Scientist: The target is the regulatory protein RecX from Vibrionaceae, possibly just one domain of it.

Target sequence: MGLLARRDHSELELRQKLAQKQYPSEDIDTAIEHCFYHGWIDDKRFAESMLRQGVLKGHGWQRICFDAKRKGISTPLLETAQENQQHDWYALAKELAVRRFGDYDGVLPEADFKQRSKWMRYLQSRGFNFDQINYALSSSD

Starting binder: MSEERARALMSTSERLIRRAERALRRGGIDALVDISAEILAFAMAVEDELEEEEEEEEEEEEEERLKRQTDELWRFFLALIREPRAQ

The predicted pose of the binder on its target:
């Protein structure tokens, strides 16, 4: 058991794996029911884990929601996790920008407009929205 | 995946199967539940690792054996959870 990184799994992940093994849907339903009963899978717990891991990876809300939907986790369920965990997406975007691009005190000179565009695209790819990106790249007063 | 890692995972899988066989023959509820939980966790972790290997490299012979053994683990998992004593 210490040879592998263990993690929570979603209902959808288990369903897909068993379907890939070609088990009939009756057997899959039975397995899922037992896993829920024993607490071996729990989408609410999985959503909490996905949110924490996404934040640790430097992902913004949009990226985490996208990744979670692929695992069968609805945005409302992830919103509940966010209400519990209270991540500050503006601060997180700023922290990532400082770590990646260095600290700076204001609007870049016009000659560096290409550089700002590259930084914005990077932060957008990490899942931050326009307001968060602008905050992350603005000066601290 | 290295041959050494695949053999270690195979060894663990074989121990889990022996525990499952004992639990099915004479185990109480706690033994059935415990081995079911361990098999589920282990099988899913192996599946995650095997999926990554398929995307990166061609399979090795030991990896194919591990895939077949993992199919056996899933068979035991489904047998264990269908056991009336475990419900």
């Amino acid at each position: 058991m210490g040879l592998l990184a263990r993690r929570d799994h979603s209902e959808l992940e288990l369903r897909q794996k068993l379907a890939q093994k070609q088990y009939p849907s009756e057997d899959i339903d039975t397995a899922i029911e037992h896993c829920f009963y024993h607490g071996w899978i729990d989408d609410k717990r999985f959503a909490e884990s996905m949110l924490r891991q996404g934040v640790l990876k430097g992902h913004g809300w949009q990226r985490i929601c996208f990744d979670a939907k692929r695992k069968g986790i609805s945005t409302p369920l992830l919103e509940t996790a966010q209400e519990n965990q209270q991540h500050d997406w503006y601060a997180l975007a700023k922290e990532l920008a400082v770590r990646r691009f260095g600290d700076y005190d204001g609007v870049l000179p016009e000659a560096d407009f290409k550089q700002r565009s590259k930084w914005m695209r990077y932060l957008q790819s990490r899942g931050f929205n326009f307001d968060q990106i602008n905050y992350a790249l603005s000066s601290s007063d | 995946m290295s041959e050494e890692r695949a053999r270690a995972l195979m060894s663990t899988s074989e121990r889990l199967i022996r525990r499952a066989e004992r639990a099915l023959r004479r185990g109480g509820i706690d033994a059935l539940v415990d081995i079911s939980a361990e098999i589920l966790a282990f099988a899913m972790a192996v599946e995650d690792e095997l999926e990554e290997e398929e995307e990166e490299e061609e399979e090795e012979e030991e990896e194919e054996r591990l895939k077949r053994q993992t199919d056996e683990l899933w068979r035991f998992f489904l047998a264990l959870i269908r056991e009336p004593r475990a419900q």

What is the site like?

Colleague: It joins a loop region, containing target L3, L4, R6, R7 and H9, to a helical surface with basic K17 and K21, acidic D27, and nearby aromatics Y23 and W40. The binder is a three-helix miniprotein. All structures and binding outcomes here are computed, not measured.

Scientist: If we try R5Y/S36A/K82R's starting positions as R5Y/S36A/R82K, what outcome is predicted?

Colleague: A large improvement. In helix 1, binder R5 hydrogen-bonds to the backbone of target L3, whereas Y5 only grazes target L4. Binder A36 in helix 2 still meets target W40, and K82 in helix 3 keeps the salt bridge to target D27 while nestling against it. No replacement can take sole credit. This mutant becomes the reference, our best design so far.

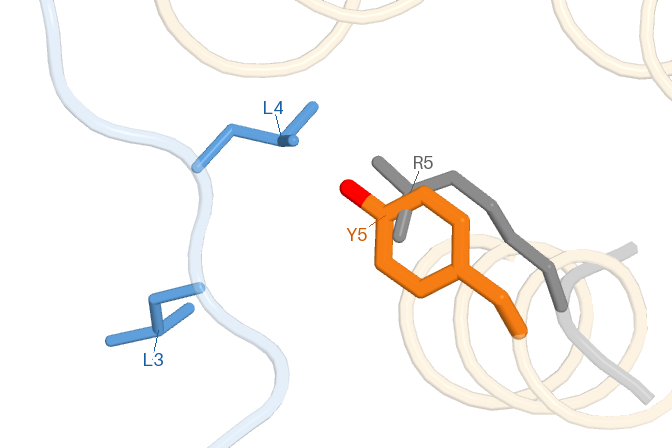
R5Y beside target L3 and L4, with the old side chain gray, the new one orange and target residues blue. Only one of the repeated predictions is pictured each time, with dashes for its possible hydrogen bonds; the description keeps to bonds found in a majority of the models.

Scientist: Say we engineer in A37G/A41H. Gain, loss or no real change?

Colleague: A predicted gain. Both sit in helix 2. Glycine gives up most of alanine's contact with target W40, but binder H41 reaches that ring and hydrogen-bonds to target R6, which A41 simply touched. The glycine may make room for the histidine. Both carry forward into the new reference.

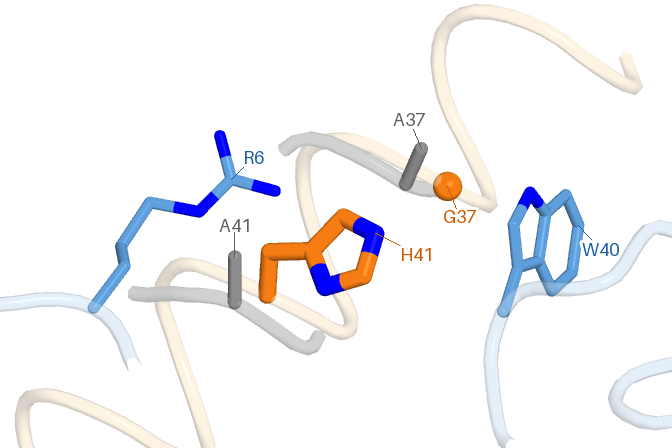
A41H and A37G with target R6 and W40.

Scientist: Summarise the binding consequence of A36S/K82R.

Colleague: Reduced binding is predicted, so the reference stands. Binder S36 still touches target W40. Binder R82 keeps the salt bridge to target D27 but loses lysine's snug fit, and binder I81 leaves target T30. Either reversion could be responsible.

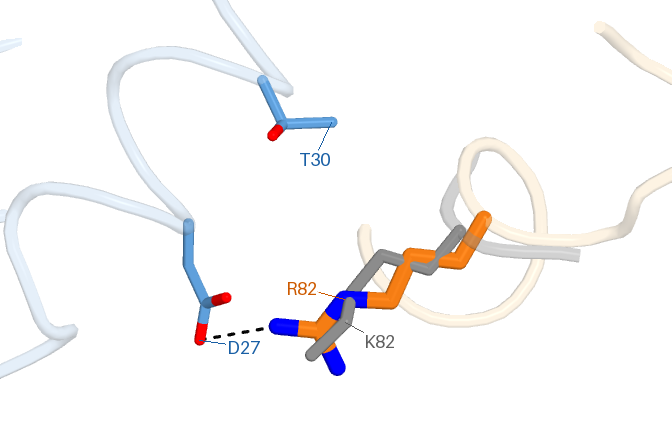
K82R with target D27 and T30.

Scientist: What would you anticipate from D48R/K82Q/A86I?

Colleague: A large predicted decline. Binder D48, in helix 2, pairs with target R7. Arginine there finds target E13 and still hydrogen-bonds to target H9, but puts positive charge near target R6. Binder Q82 forfeits the D27 salt bridge, while I86, in the tail, only brushes target H34 and H38. Disrupted charge pairing is a plausible cause.

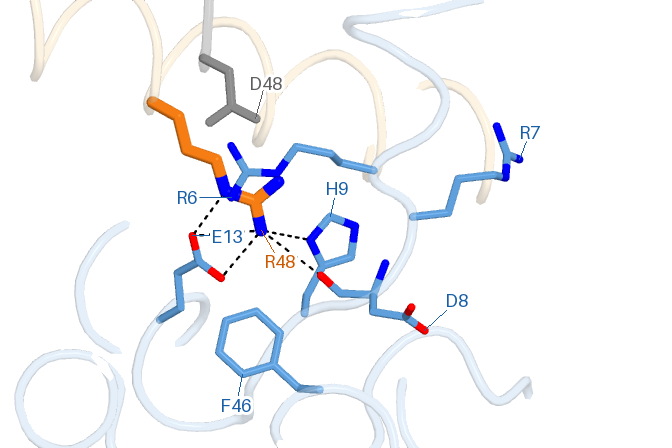
D48R among target R6, R7, D8, H9 and E13.

Scientist: Does A36F/A45M bring a gain, a loss or neither?

Colleague: A large predicted loss, with no reliable bound structure. In the reference, these helix 2 alanines lie against target W40 and L4, respectively. Bigger side chains may crowd the interface, though I cannot say which matters more.

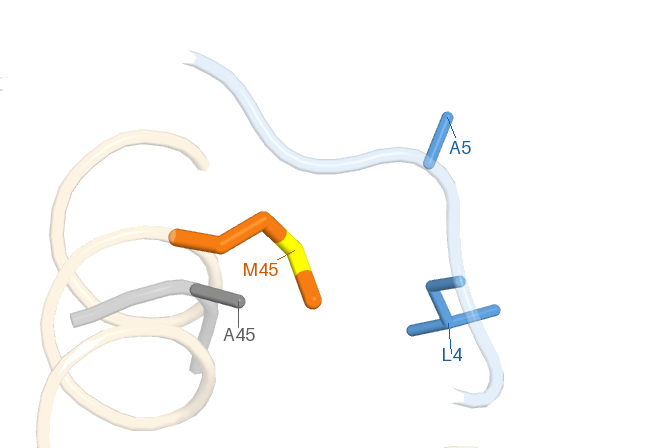
A45M beside target L4 and A5.

Scientist: How would you sum up M44Y/F77L?

Colleague: Greatly reduced binding in the prediction, and the binder cannot be placed with confidence. Binder M44, in helix 2, had fitted against target H9 and K17, and F77, in helix 3, against target W40. A rigid ring may fit poorly where flexible methionine sat, or leucine may leave a gap.

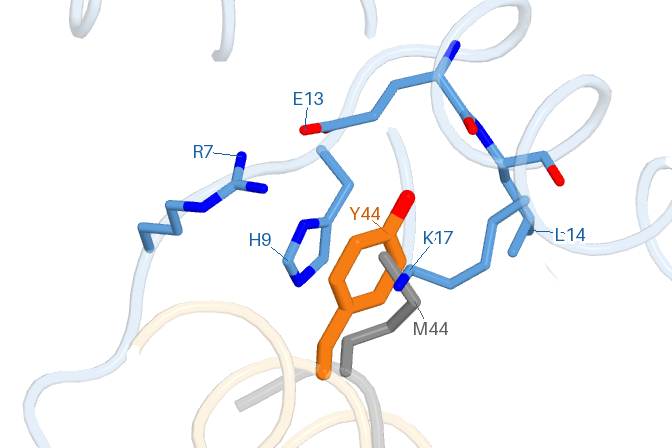
M44Y with target H9, E13, L14 and K17.

Scientist: If we try G37D/K82I, what should we expect?

Colleague: A steep predicted decline. Binder D37 gains a salt bridge to target R6 and presses against target W40. Binder I82 touches target D27 and T30 but cannot pair with the acid. Losing that pairing, or confining a carboxylate beside tryptophan, may outweigh the new bridge.

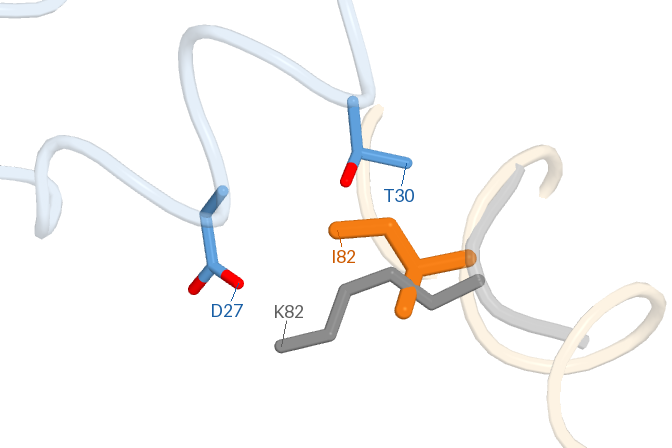
K82I with target D27 and T30.

Scientist: Say we introduce V46A/F77Y. Which way does binding go?

Colleague: No real change is predicted, and the reference stays. Binder position 46, in helix 2, only skims target L4 with either residue. Binder Y77 trades target W40 for A31, while nearby contacts come and go. Another aromatic seems tolerable here, at least in this pairing.

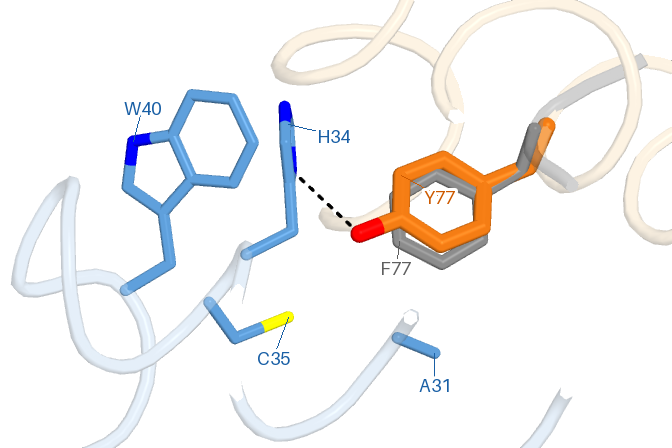
F77Y with target A31, H34, C35 and W40.

Scientist: What is the consequence of E47A/D48K/F77L?

Colleague: Sharply reduced predicted binding, without a trustworthy arrangement. Binder E47, in helix 2, had paired with target K17 and K21, and D48 with target R7. Removing one acid and reversing the other probably suits this basic patch badly, but F77L also takes a ring away from target W40.

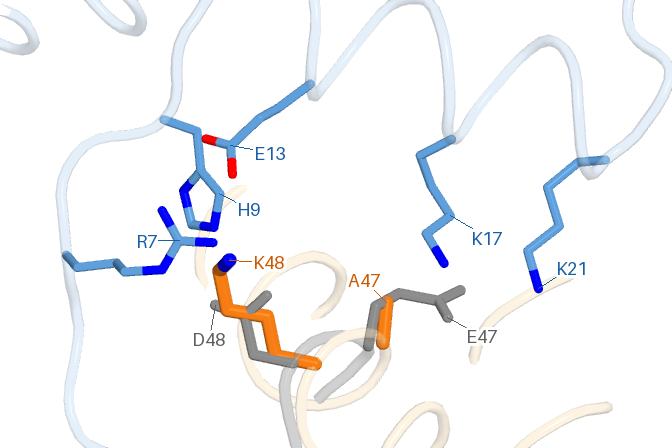
D48K and E47A, laid onto the earlier design's pose, with target R7, H9, K17 and K21.

Scientist: And what do you anticipate for E47R alone?

Colleague: A large predicted decline. The salt bridges to target K17 and K21 give way to like charges near target R7 and K17. Binder E51 also loses its bridge to K17. This single replacement suggests that the patch needs opposing negative charge.

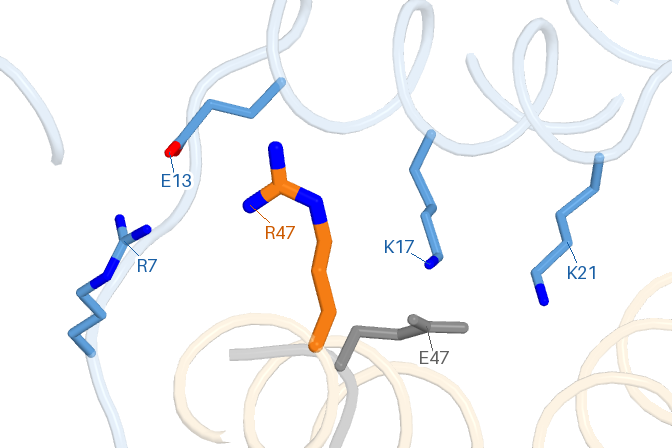
E47R with target R7, E13, K17 and K21.

Scientist: Suppose we build F42L/M44E/L78M. Gain, loss or no change?

Colleague: A heavy predicted loss, with no dependable complex. In the reference, binder F42 in helix 2 covers target L4, M44 meets target H9 and K17, and L78 in helix 3 lies against target Y23 and D27. Reshaping these nonpolar contacts while adding a charge may be too disruptive, but the effects cannot be separated.

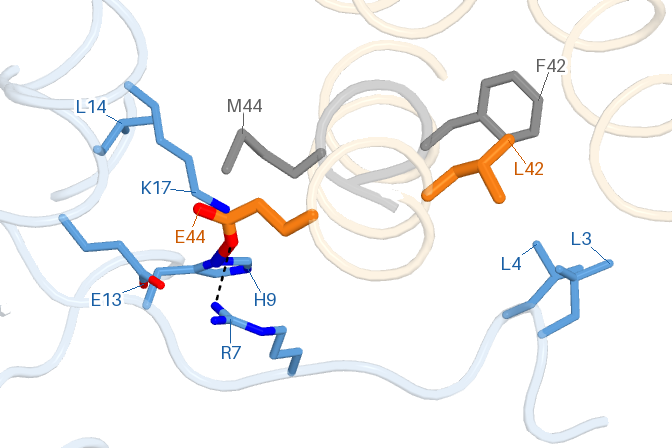
M44E and F42L with target L3, L4, H9 and K17.

Scientist: Summarise A36W for me.

Colleague: Much weaker binding is predicted. Tryptophan keeps alanine's contact with target W40 and reaches target H34. However, binder F77 loses W40, and binder I81 loses its backbone hydrogen bond to H34. The bulky ring appears to displace its neighbours.

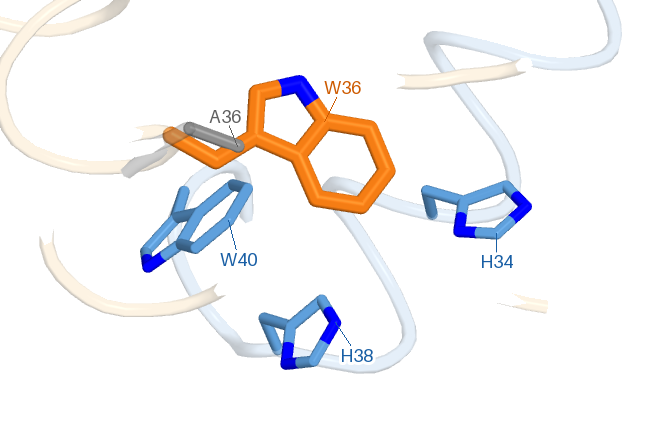
A36W with target H34, H38 and W40.

Scientist: If we try L40F in the binder, what outcome do you expect?

Colleague: A predicted improvement. Leucine at this helix 2 position touches target L14 and W40. Phenylalanine keeps both and extends to target C35 and I41, probably filling a hydrophobic pocket more completely. Binder W74 loses contact with target K17, but this mutant becomes the reference.

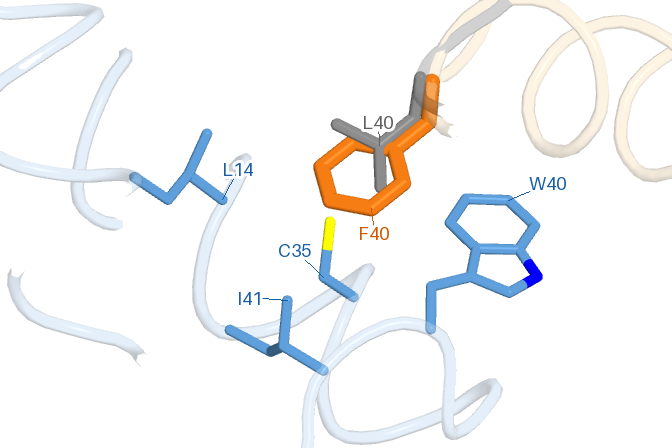
L40F with target L14, C35, W40 and I41.

Scientist: Say we put in L78R. Does binding rise, fall or hold?

Colleague: It is predicted to fall. Arginine retains leucine's contacts with target Y23 and D27, adding a backbone hydrogen bond to Y23 and a salt bridge to D27. The contacts do not explain the loss, and we keep leucine.

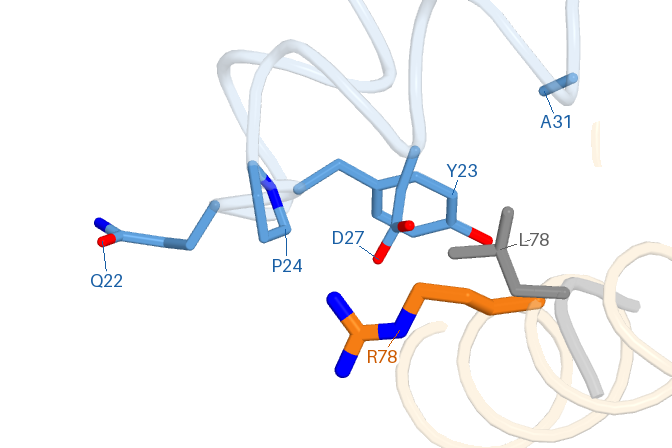
L78R with target Y23, P24 and D27.

Scientist: What is the effect of A36S by itself?

Colleague: Essentially unaltered predicted binding. Serine only brushes target H34 and W40, where alanine sat against W40. That points to K82R as the cost in the earlier A36S/K82R mutant, although the reference has since acquired F40.

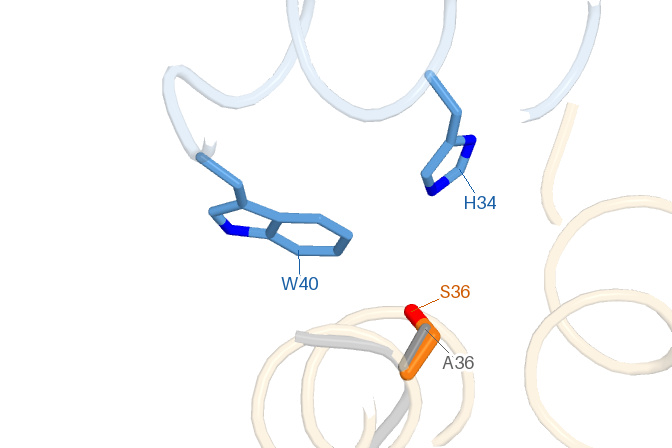
A36S with target H34 and W40.

Scientist: What would you anticipate with A36V?

Colleague: Essentially no predicted change. Valine preserves the contact with target W40, so a small branched side chain seems to fit. Contacts appear elsewhere, including binder F42 with target M1, without a clear benefit.

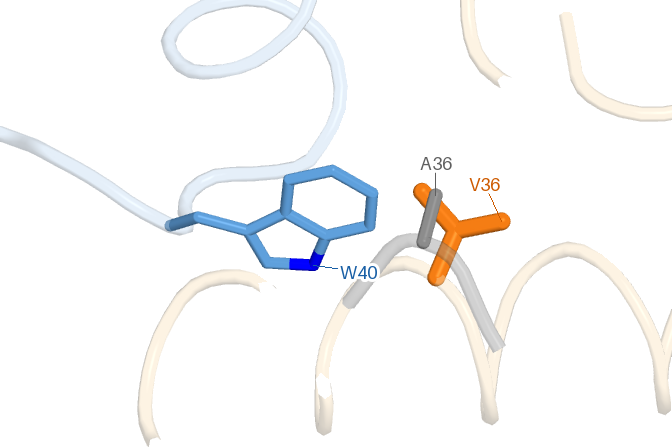
A36V beside target W40.

Scientist: And A36I: gain, loss or no real change?

Colleague: No real change in the prediction, so alanine stays. Isoleucine also rests against target W40, and binder M44 picks up target L14. The position seems to accept moderate bulk without rewarding it.

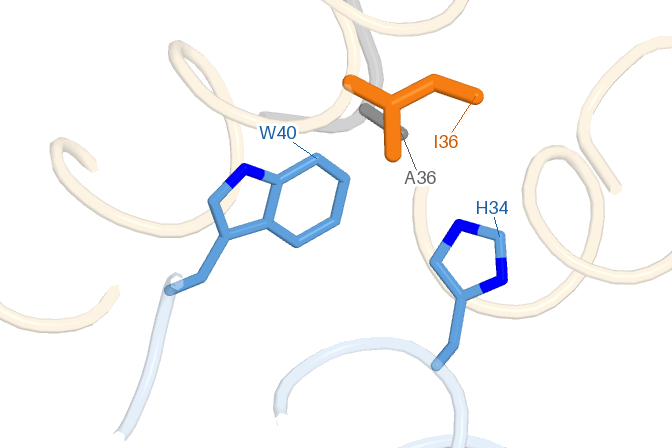
A36I with target H34 and W40.

Scientist: Summarise the consequence of W74L.

Colleague: Greatly reduced predicted binding. Binder W74, in helix 3, spans target L14, L18, K21 and Y23, while leucine reaches only K21. Binder E47 also loses its salt bridge to target K17. The broad ring probably anchors a surface that leucine cannot cover.

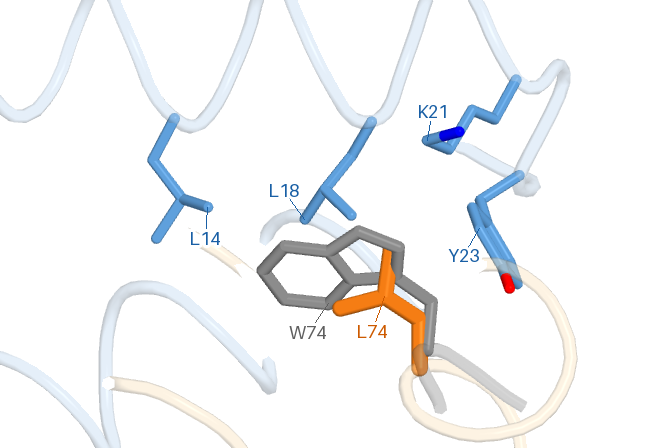
W74L with target L14, L18, K21 and Y23.

Scientist: Which design is best overall?

Colleague: The one carrying R5Y/S36A/A37G/L40F/A41H/R82K. It is predicted to bind far better than the start, with a confidently modelled interface in which binder Y5 now touches target L3 and hydrogen-bonds to its backbone.

Final binder: MSEEYARALMSTSERLIRRAERALRRGGIDALVDIAGEIFHFAMAVEDELEEEEEEEEEEEEEERLKRQTDELWRFFLALIKEPRAQ

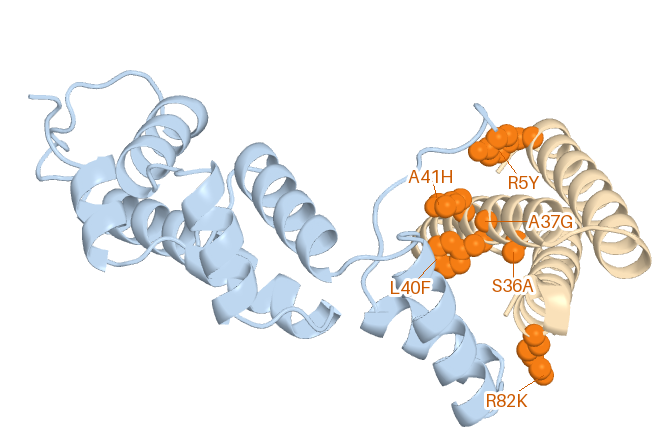
The final complex, with the target pale blue, the binder pale orange and side chains that differ from the start as orange spheres.

Scientist: So what does this target want from a binder?

Colleague: The predictions favor large aromatics on its hydrophobic surface: binder F40 against target L14, C35, W40 and I41, and binder W74 across target L14, L18, K21 and Y23. They also favor matched charges, with binder E47 facing target K17 and K21, D48 facing target R7, and K82 facing target D27. Evidence for D48 and K82 comes only from combined replacements, as does support for G37 with H41 near target R6 and W40, for M44, and for an aromatic at binder position 77.

Binder position 36 does well with a small or moderate side chain, and 78 prefers leucine to arginine. The predictions argue against tryptophan at 36, shrinking W74 and positive charge opposite the basic patch. An added salt bridge is not enough by itself to improve predicted binding.